# Fitting a minibinder to flavodoxin

How does a small helical protein hold on to a surface that is partly greasy and partly charged? This site on a gammaproteobacterial flavodoxin mixes nonpolar side chains with glutamates, an arginine and exposed loop backbone. A binder has to cover some of that surface while paying for any water it strips from polar groups.

Target sequence: MNKHLLIVYHSKTGKNGAMAEAVKQGASHPGFEVDYRFKTAASGDKHDLLWADGIIFGTPENFGYMSGALKDFFDRTFYEVEGQVDGKPYCIFVGAGNDGAGAVASIRRICNGYKFREVQEPVLIVGDLSDADLSSCAELGMAMAAGLEAGIF

Starting binder, 64 residues: MKTPTQTLYEGFAEVMAEAGDRPQDEQFREMKRRFEARGGKAPEAEIELHFRLFLRLAIGQARN

Structure prediction before any mutation:
Amino acid sequence: MNKHLLIVYHSKTGKNGAMAEAVKQGASHPGFEVDYRFKTAASGDKHDLLWADGIIFGTPENFGYMSGALKDFFDRTFYEVEGQVDGKPYCIFVGAGNDGAGAVASIRRICNGYKFREVQEPVLIVGDLSDADLSSCAELGMAMAAGLEAGIF
Amino acid sequence: MKTPTQTLYEGFAEVMAEAGDRPQDEQFREMKRRFEARGGKAPEAEIELHFRLFLRLAIGQARN
Repeated sequence: MNKHLLIVYHSKTGKNGAMAEAVKQGASHPGFEVDYRFKTAASGDKHDLLWADGIIFGTPENFGYMSGALKDFFDRTFYEVEGQVDGKPYCIFVGAGNDGAGAVASIRRICNGYKFREVQEPVLIVGDLSDADLSSCAELGMAMAAGLEAGIF
Repeated sequence: MKTPTQTLYEGFAEVMAEAGDRPQDEQFREMKRRFEARGGKAPEAEIELHFRLFLRLAIGQARN
């Protein structure tokens, strides 16, 4: 049946929400036969991770780290799914004011604990969103959907 | 049962394995030719999108 793609994100401002919507639009492109779930970090849970064949994580950078809401998602799910999600492909998008590398590093560290496998370069956008930035977000979604459907991951 | 997308990407993988050292435009033309010869029907823009995604995915796999 169709592969399952989870998009889980947090947004404090509209920037990361706009990025997440662009990712969703790419992932839902009519050329793919992939089912997706689009969840805020606060609304996601272990059932979403168990359901997923691949995951896209999104966060602003808060104080050089991922958002507290995304961290809470990880805190609530890790031991509930430990040993049941090994090798699942993931990727990252970050909307940041200045840097964003700390948010990426923090997600990678936790994902190593889950034994998730990073399969795409992060989309890291500093400052105001351009149309090109939104296109990069859509392409991230397309690449995850295509990779899952094609069995590349 | 394979989806049309799975079939298309397998063709891309075949051409890359056989002729991956050739210019990408030559690889694309051969991939498109094989897709169409096997009964595939899609606008060229859609085939080109999938080719670009395939290349992105192949590069990502090599770097991981």

The starting binder mainly uses its first and third helices. Its Leu53 and Leu57 lie against the target helix around Ala143, its Arg52 and Arg56 form salt bridges with target Glu139, and its N-terminal residues gather around target Glu149.

All structures and binding changes here come from computation, with nothing measured at the bench. Each design carries a mutation in the binder and is compared with the reference, the best design so far.

## 1. What does Gln61Glu do near the end of helix 3?

Prediction: Computed binding stays about level. The glutamine rests against target Ile152, whereas the similarly sized but charged glutamate only grazes it. That contact seems to matter little, and the starting design remains the reference.

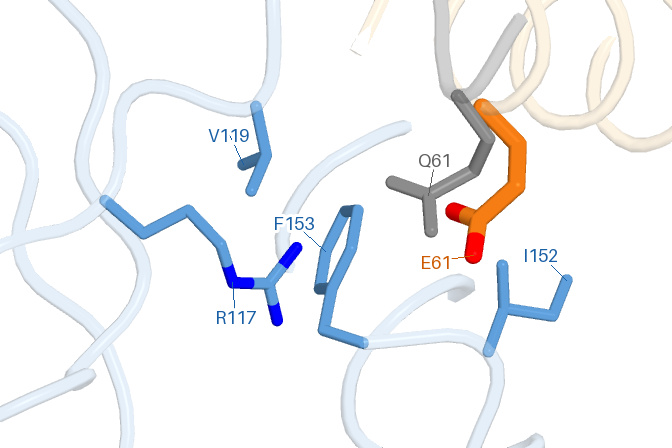
Gln61Glu, with the old side chain in gray, the new one in orange, and target Arg117, Val119, Ile152 and Phe153 in blue. Only one of the repeated predictions is pictured each time, with dashes for its possible hydrogen bonds; only those that persist from model to model count as bonds in the text.

## 2. What about the opposite charge, Gln61Arg?

Prediction: This design also ranks about the same. Arginine keeps the contact with target Ile152, but its positive charge brings no evident benefit, so glutamine stays.

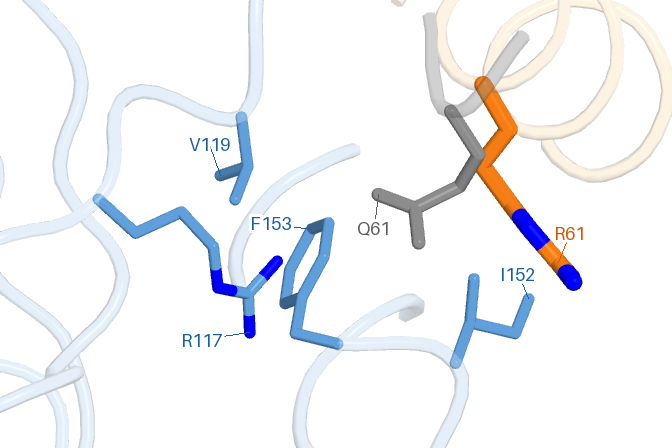
Gln61Arg beside target Arg117, Val119, Ile152 and Phe153.

## 3. How does an aromatic ring fare in Leu53Phe?

Prediction: The mutation is disfavored by the calculation and is dropped. Leucine, on helix 3, nestles among target Phe32, Met142 and Ala143. The mutant complex cannot be modelled with confidence, so there are no reliable new contacts to explain the result.

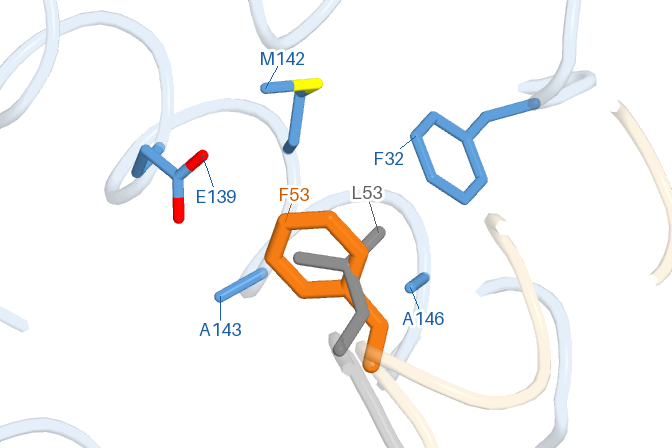
Leu53Phe with target Phe32, Glu139, Met142, Ala143 and Ala146.

## 4. Does a shorter acid, Gln61Asp, make a difference?

Prediction: The ranking hardly moves, and the reference stands. Aspartate gives up the contact with target Ile152 and finds no lasting replacement, further suggesting that binder position 61 contributes little.

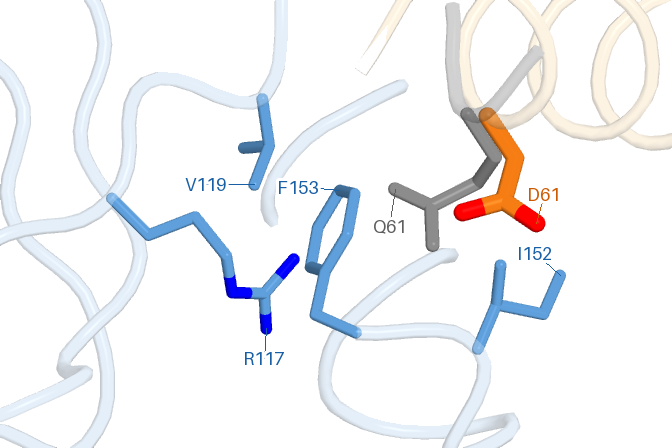
Gln61Asp near target Arg117, Val119, Ile152 and Phe153.

## 5. What happens when Gly60Tyr adds a side chain?

Prediction: Computed binding goes up sharply, and this design becomes the reference. Glycine, late in helix 3, only brushes target Val119. Tyrosine lies along target Glu118, Val119, Gln120 and Glu121, and its broad ring probably helps by covering loop surface that glycine leaves open.

Nearby, binder Leu57 gains contact with target Gln120 and loses target Ala146 and Gly147.

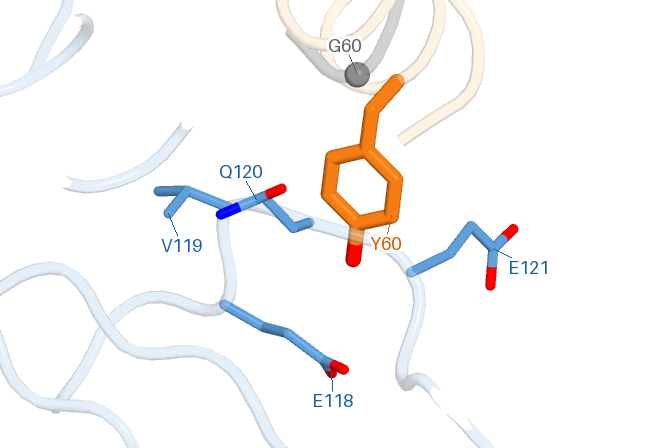
Gly60Tyr with target Glu118, Val119, Gln120 and Glu121.

## 6. What follows from removing a charge with Arg52Met?

Prediction: The mutation is predicted to be harmless, but offers no gain and is not kept. Arginine on helix 3 forms a salt bridge with target Glu139, while methionine makes no persistent contact. Binder Thr5 also loses its hydrogen bond to the backbone of target Gly31. The ion pair may be worth little because water competes for both charges.

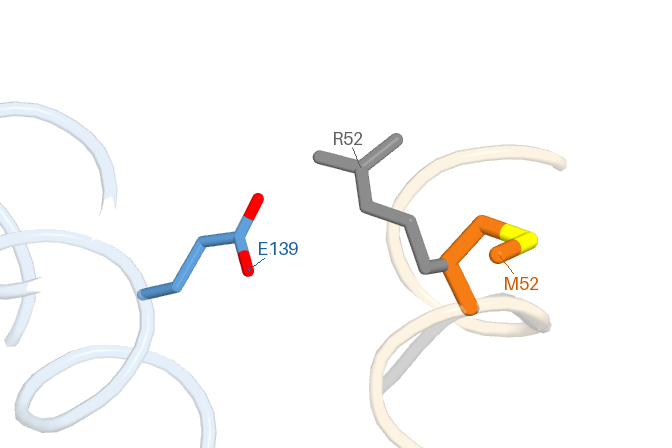
Arg52Met and target Glu139.

## 7. How does the polar substitution Leu49Asn compare?

Prediction: It ranks alongside the reference, which is retained. Leucine on helix 3 leans on target Met142, and asparagine scarcely reaches it. The bond from binder Thr5 to target Gly31 disappears again. Neither contact appears essential.

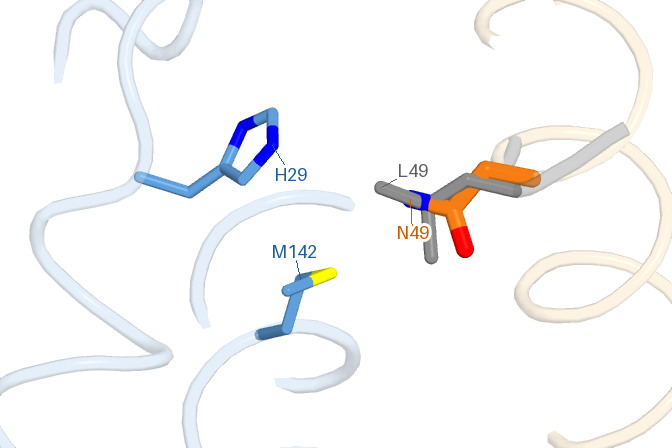
Leu49Asn with target His29 and Met142.

## 8. What does Thr5Tyr do in helix 1?

Prediction: The design ranks worse and is set aside. Like threonine, tyrosine hydrogen-bonds to the backbone of target Gly31 and touches target Glu149, and it adds packing against that glycine. However, binder Thr3 loses its hydrogen bond to target Glu149, and binder Tyr9 parts from target Ala146. The bulky ring may be displacing its neighbours.

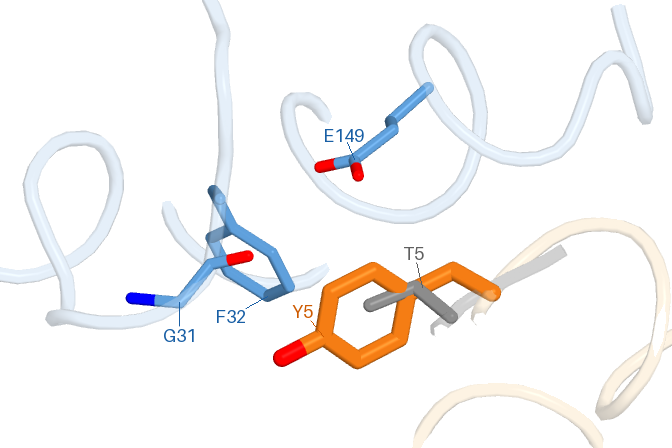
Thr5Tyr beside target Gly31, Phe32 and Glu149.

## 9. How does the site respond to Leu57Tyr?

Prediction: This mutation is predicted to stabilize the complex and joins Gly60Tyr in the reference. Leucine on helix 3 contacts target Gln120, Ala143 and Phe153. Tyrosine instead lies against target Val119, Ile152 and Phe153, and hydrogen-bonds to target Arg117 and the Ile152 backbone.

A ring with a polar tip plausibly suits this nonpolar patch edged with polar groups. Binder Arg56 and Tyr60 also gain hydrogen bonds, to the target's Glu121 backbone and Glu118 respectively.

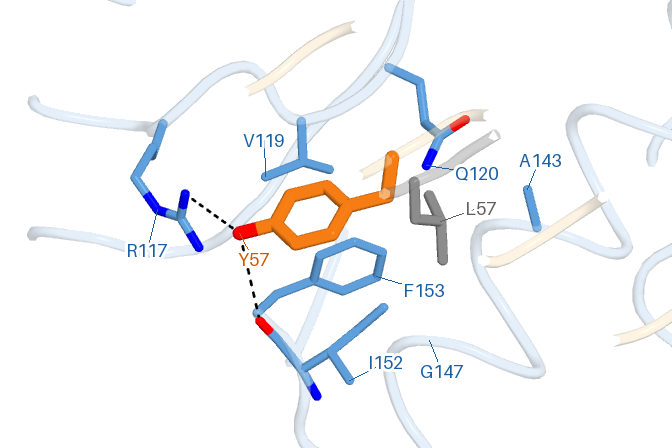
Leu57Tyr among target Arg117, Val119, Gln120, Ala143, Ile152 and Phe153.

## 10. Does Pro4Val matter at the start of helix 1?

Prediction: Computed binding goes up, and the mutation is carried forward. Neither residue has a lasting contact with the target, so direct interactions do not explain the gain.

Replacing the rigid proline may let the helix settle differently. Binder Thr3, Thr5 and Leu53 gain contacts with target Glu33, Ala146 and Phe32 respectively, although binder Arg56 and Tyr57 lose their hydrogen bonds to the target backbone.

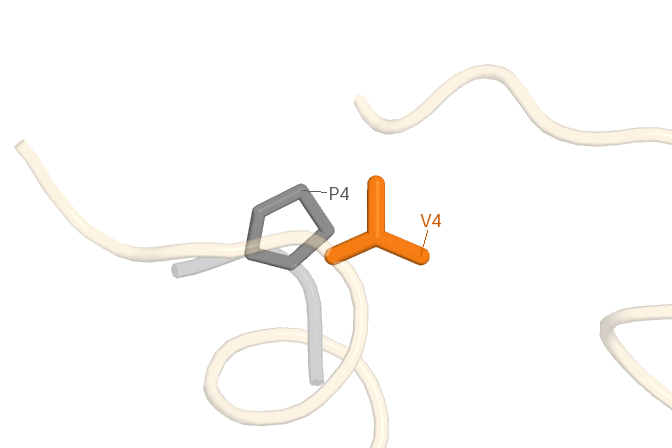
Pro4Val, with no target residue close enough to be drawn.

## 11. What if Thr5Val swaps a hydroxyl for a methyl?

Prediction: The swap is predicted to be harmful, so threonine stays. In the current reference it touches target Ala146 and Glu149 and hydrogen-bonds to the latter. Valine has nearly the same shape and keeps the packing, but cannot form that bond. This points to a role for the hydroxyl, although contacts also shift along binder helix 3.

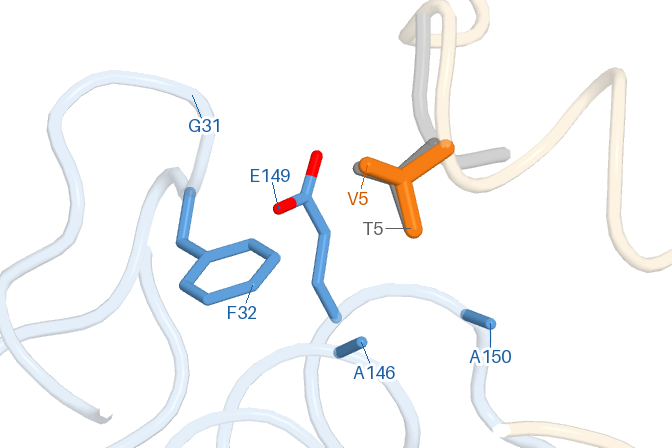
Thr5Val with target Gly31, Phe32, Ala146, Glu149 and Ala150.

## 12. What comes of adding a charge with Leu53Arg?

Prediction: The mutation is predicted to destabilize the complex severely and is discarded. Arginine keeps leucine's contacts with target Glu139, Met142 and Ala143 and forms a salt bridge to the glutamate, but loses target Phe32.

Meanwhile, binder Arg52 loses its own bridge to that glutamate, binder Leu49 leaves target Met142, and binder Arg56 loses its hydrogen bond to target Gln120. A long, charged side chain probably fits poorly in this largely nonpolar spot.

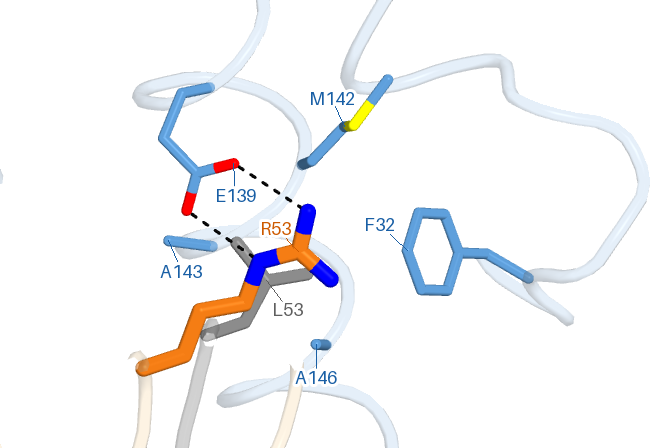
Leu53Arg with target Phe32, Glu139, Met142, Ala143 and Ala146.

## 13. Does Gln61Glu behave differently in the current reference?

Prediction: Once again the calculation shows no clear preference, and glutamine is retained. Here neither side chain stays in contact with the target, which fits the indifference to charge.

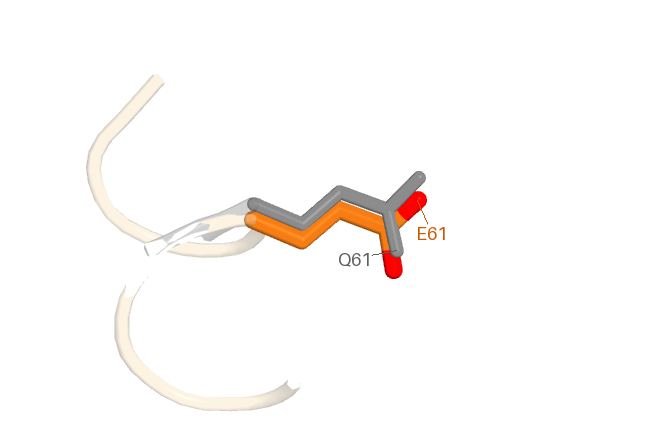
Gln61Glu, with no target residue near enough to show.

## 14. What is the effect of Thr7Ile?

Prediction: Computed binding is essentially unchanged, and the mutation is not adopted. This helix 1 position has no regular partner on the target before or after, so the added nonpolar surface presumably goes unused. Binder Arg56 loses some packing against target Gln120 at no apparent cost.

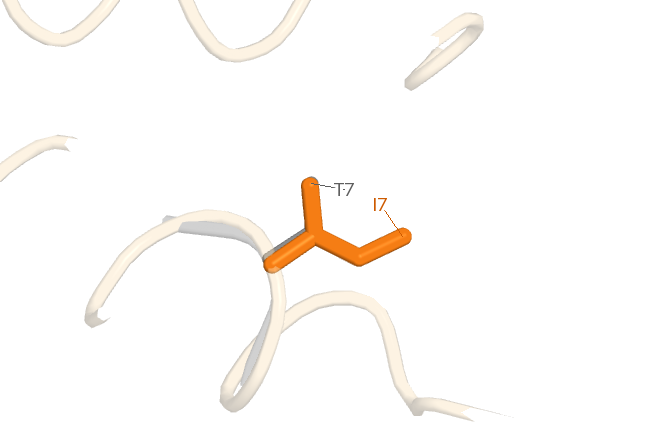
Thr7Ile, with no target residue within drawing range.

## 15. How does lysine compare with arginine in Arg52Lys?

Prediction: The two rank about equally, and arginine stays. Lysine preserves the salt bridge with target Glu139. Since methionine is also tolerated in an earlier design, this position seems undemanding.

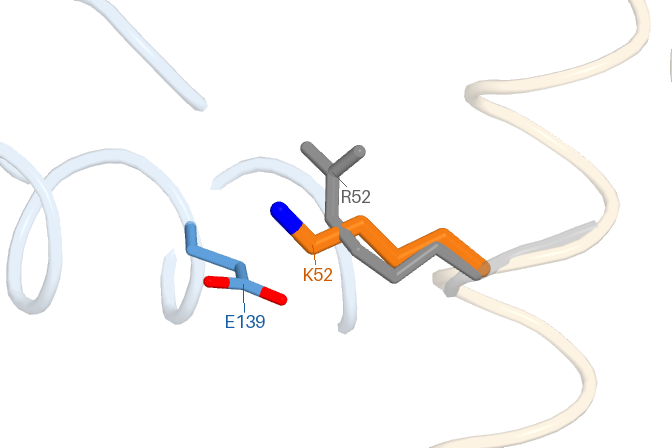
Arg52Lys and target Glu139.

## 16. What happens with the smaller side chain of Tyr60Ser?

Prediction: Computed binding goes down steeply, and tyrosine is kept. The ring spans target Glu118 through Glu121, whereas serine rests only against target Gln120 and hydrogen-bonds to the backbone of target Val119. Binder Tyr57 and Gln61 pick up hydrogen bonds too, but these apparently cannot make up for the lost coverage.

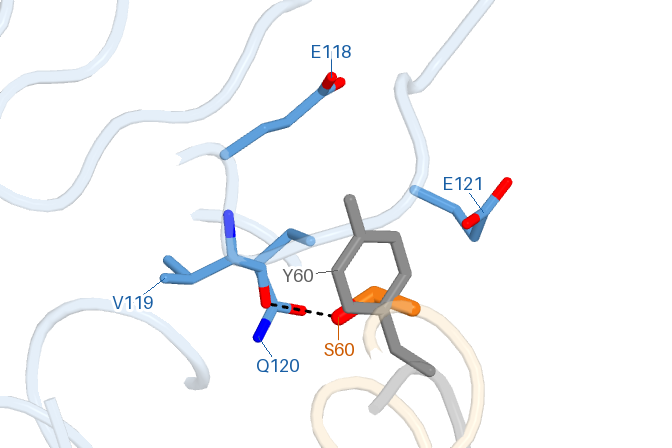
Tyr60Ser with target Glu118, Val119, Gln120 and Glu121.

## 17. How does Leu53Phe fare in the current reference?

Prediction: It ranks worse here as well, leaving the reference unchanged. Phenylalanine keeps contact with target Glu139, Met142 and Ala143 but loses target Phe32. Its helix 3 neighbours gain some contacts, while binder Thr3 and Thr5 part from target Glu33 and Ala146. The larger ring may alter how both helices sit.

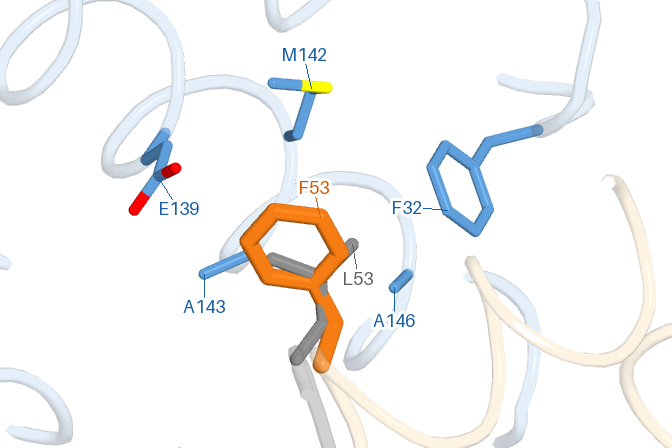
Leu53Phe among target Phe32, Glu139, Met142, Ala143 and Ala146.

## 18. What does removing the hydroxyl with Tyr60Phe do?

Prediction: The mutation is predicted to be harmless, though no improvement, so tyrosine remains. Phenylalanine loses the hydrogen bond to the backbone of target Glu118 but still covers target Glu118 through Glu121. Taken with the glycine and serine results, this suggests that the ring supplies most of the benefit.

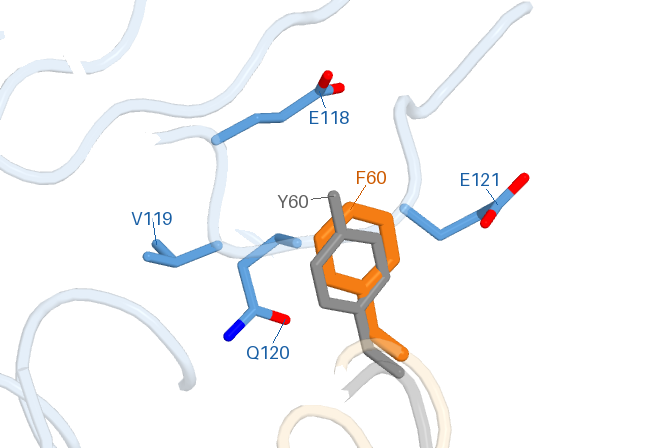
Tyr60Phe with target Glu118, Val119, Gln120 and Glu121.

## Which design ranks best overall?

Pro4Val+Leu57Tyr+Gly60Tyr ranks far better than the starting design, and its interface is predicted with confidence.

Final sequence: MKTVTQTLYEGFAEVMAEAGDRPQDEQFREMKRRFEARGGKAPEAEIELHFRLFLRYAIYQARN

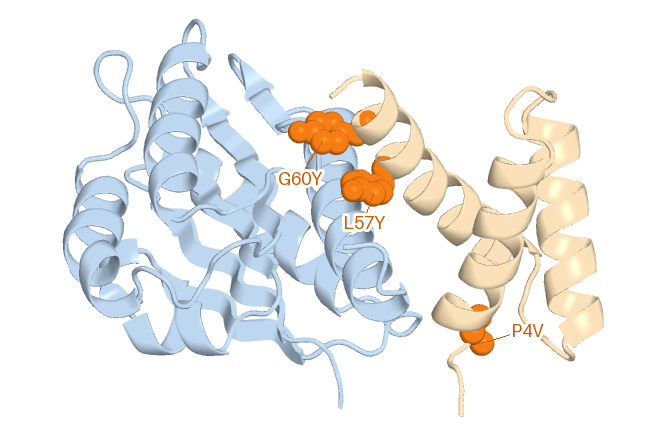
The whole final complex, with the target in pale blue, the binder in pale orange and the side chains that differ from the start as orange spheres.

## What does this target want from a binder?

The predictions favor an interface carried by binder positions 53, 57 and 60, along one face of helix 3. Position 60 does best with an aromatic ring, tyrosine or phenylalanine, across the target loop from Glu118 to Glu121. At 57, tyrosine is preferred to leucine, contacting target Val119, Ile152 and Phe153 while hydrogen-bonding to target Arg117. At 53, leucine is the best of the residues tried against target Phe32, Met142 and Ala143.

On helix 1, the calculation favors a small hydrogen-bonding threonine at position 5, beside target Glu149. It also prefers valine to proline at position 4, probably for an indirect reason. Binder positions 7, 49, 52 and 61 tolerate the substitutions tried.

The predictions argue against glycine or serine at 60, phenylalanine or arginine at 53, and tyrosine or valine at 5. Despite the site's many glutamates, none of the charge changes tried raises computed binding, and the largest gain comes from laying a ring over the target's loop.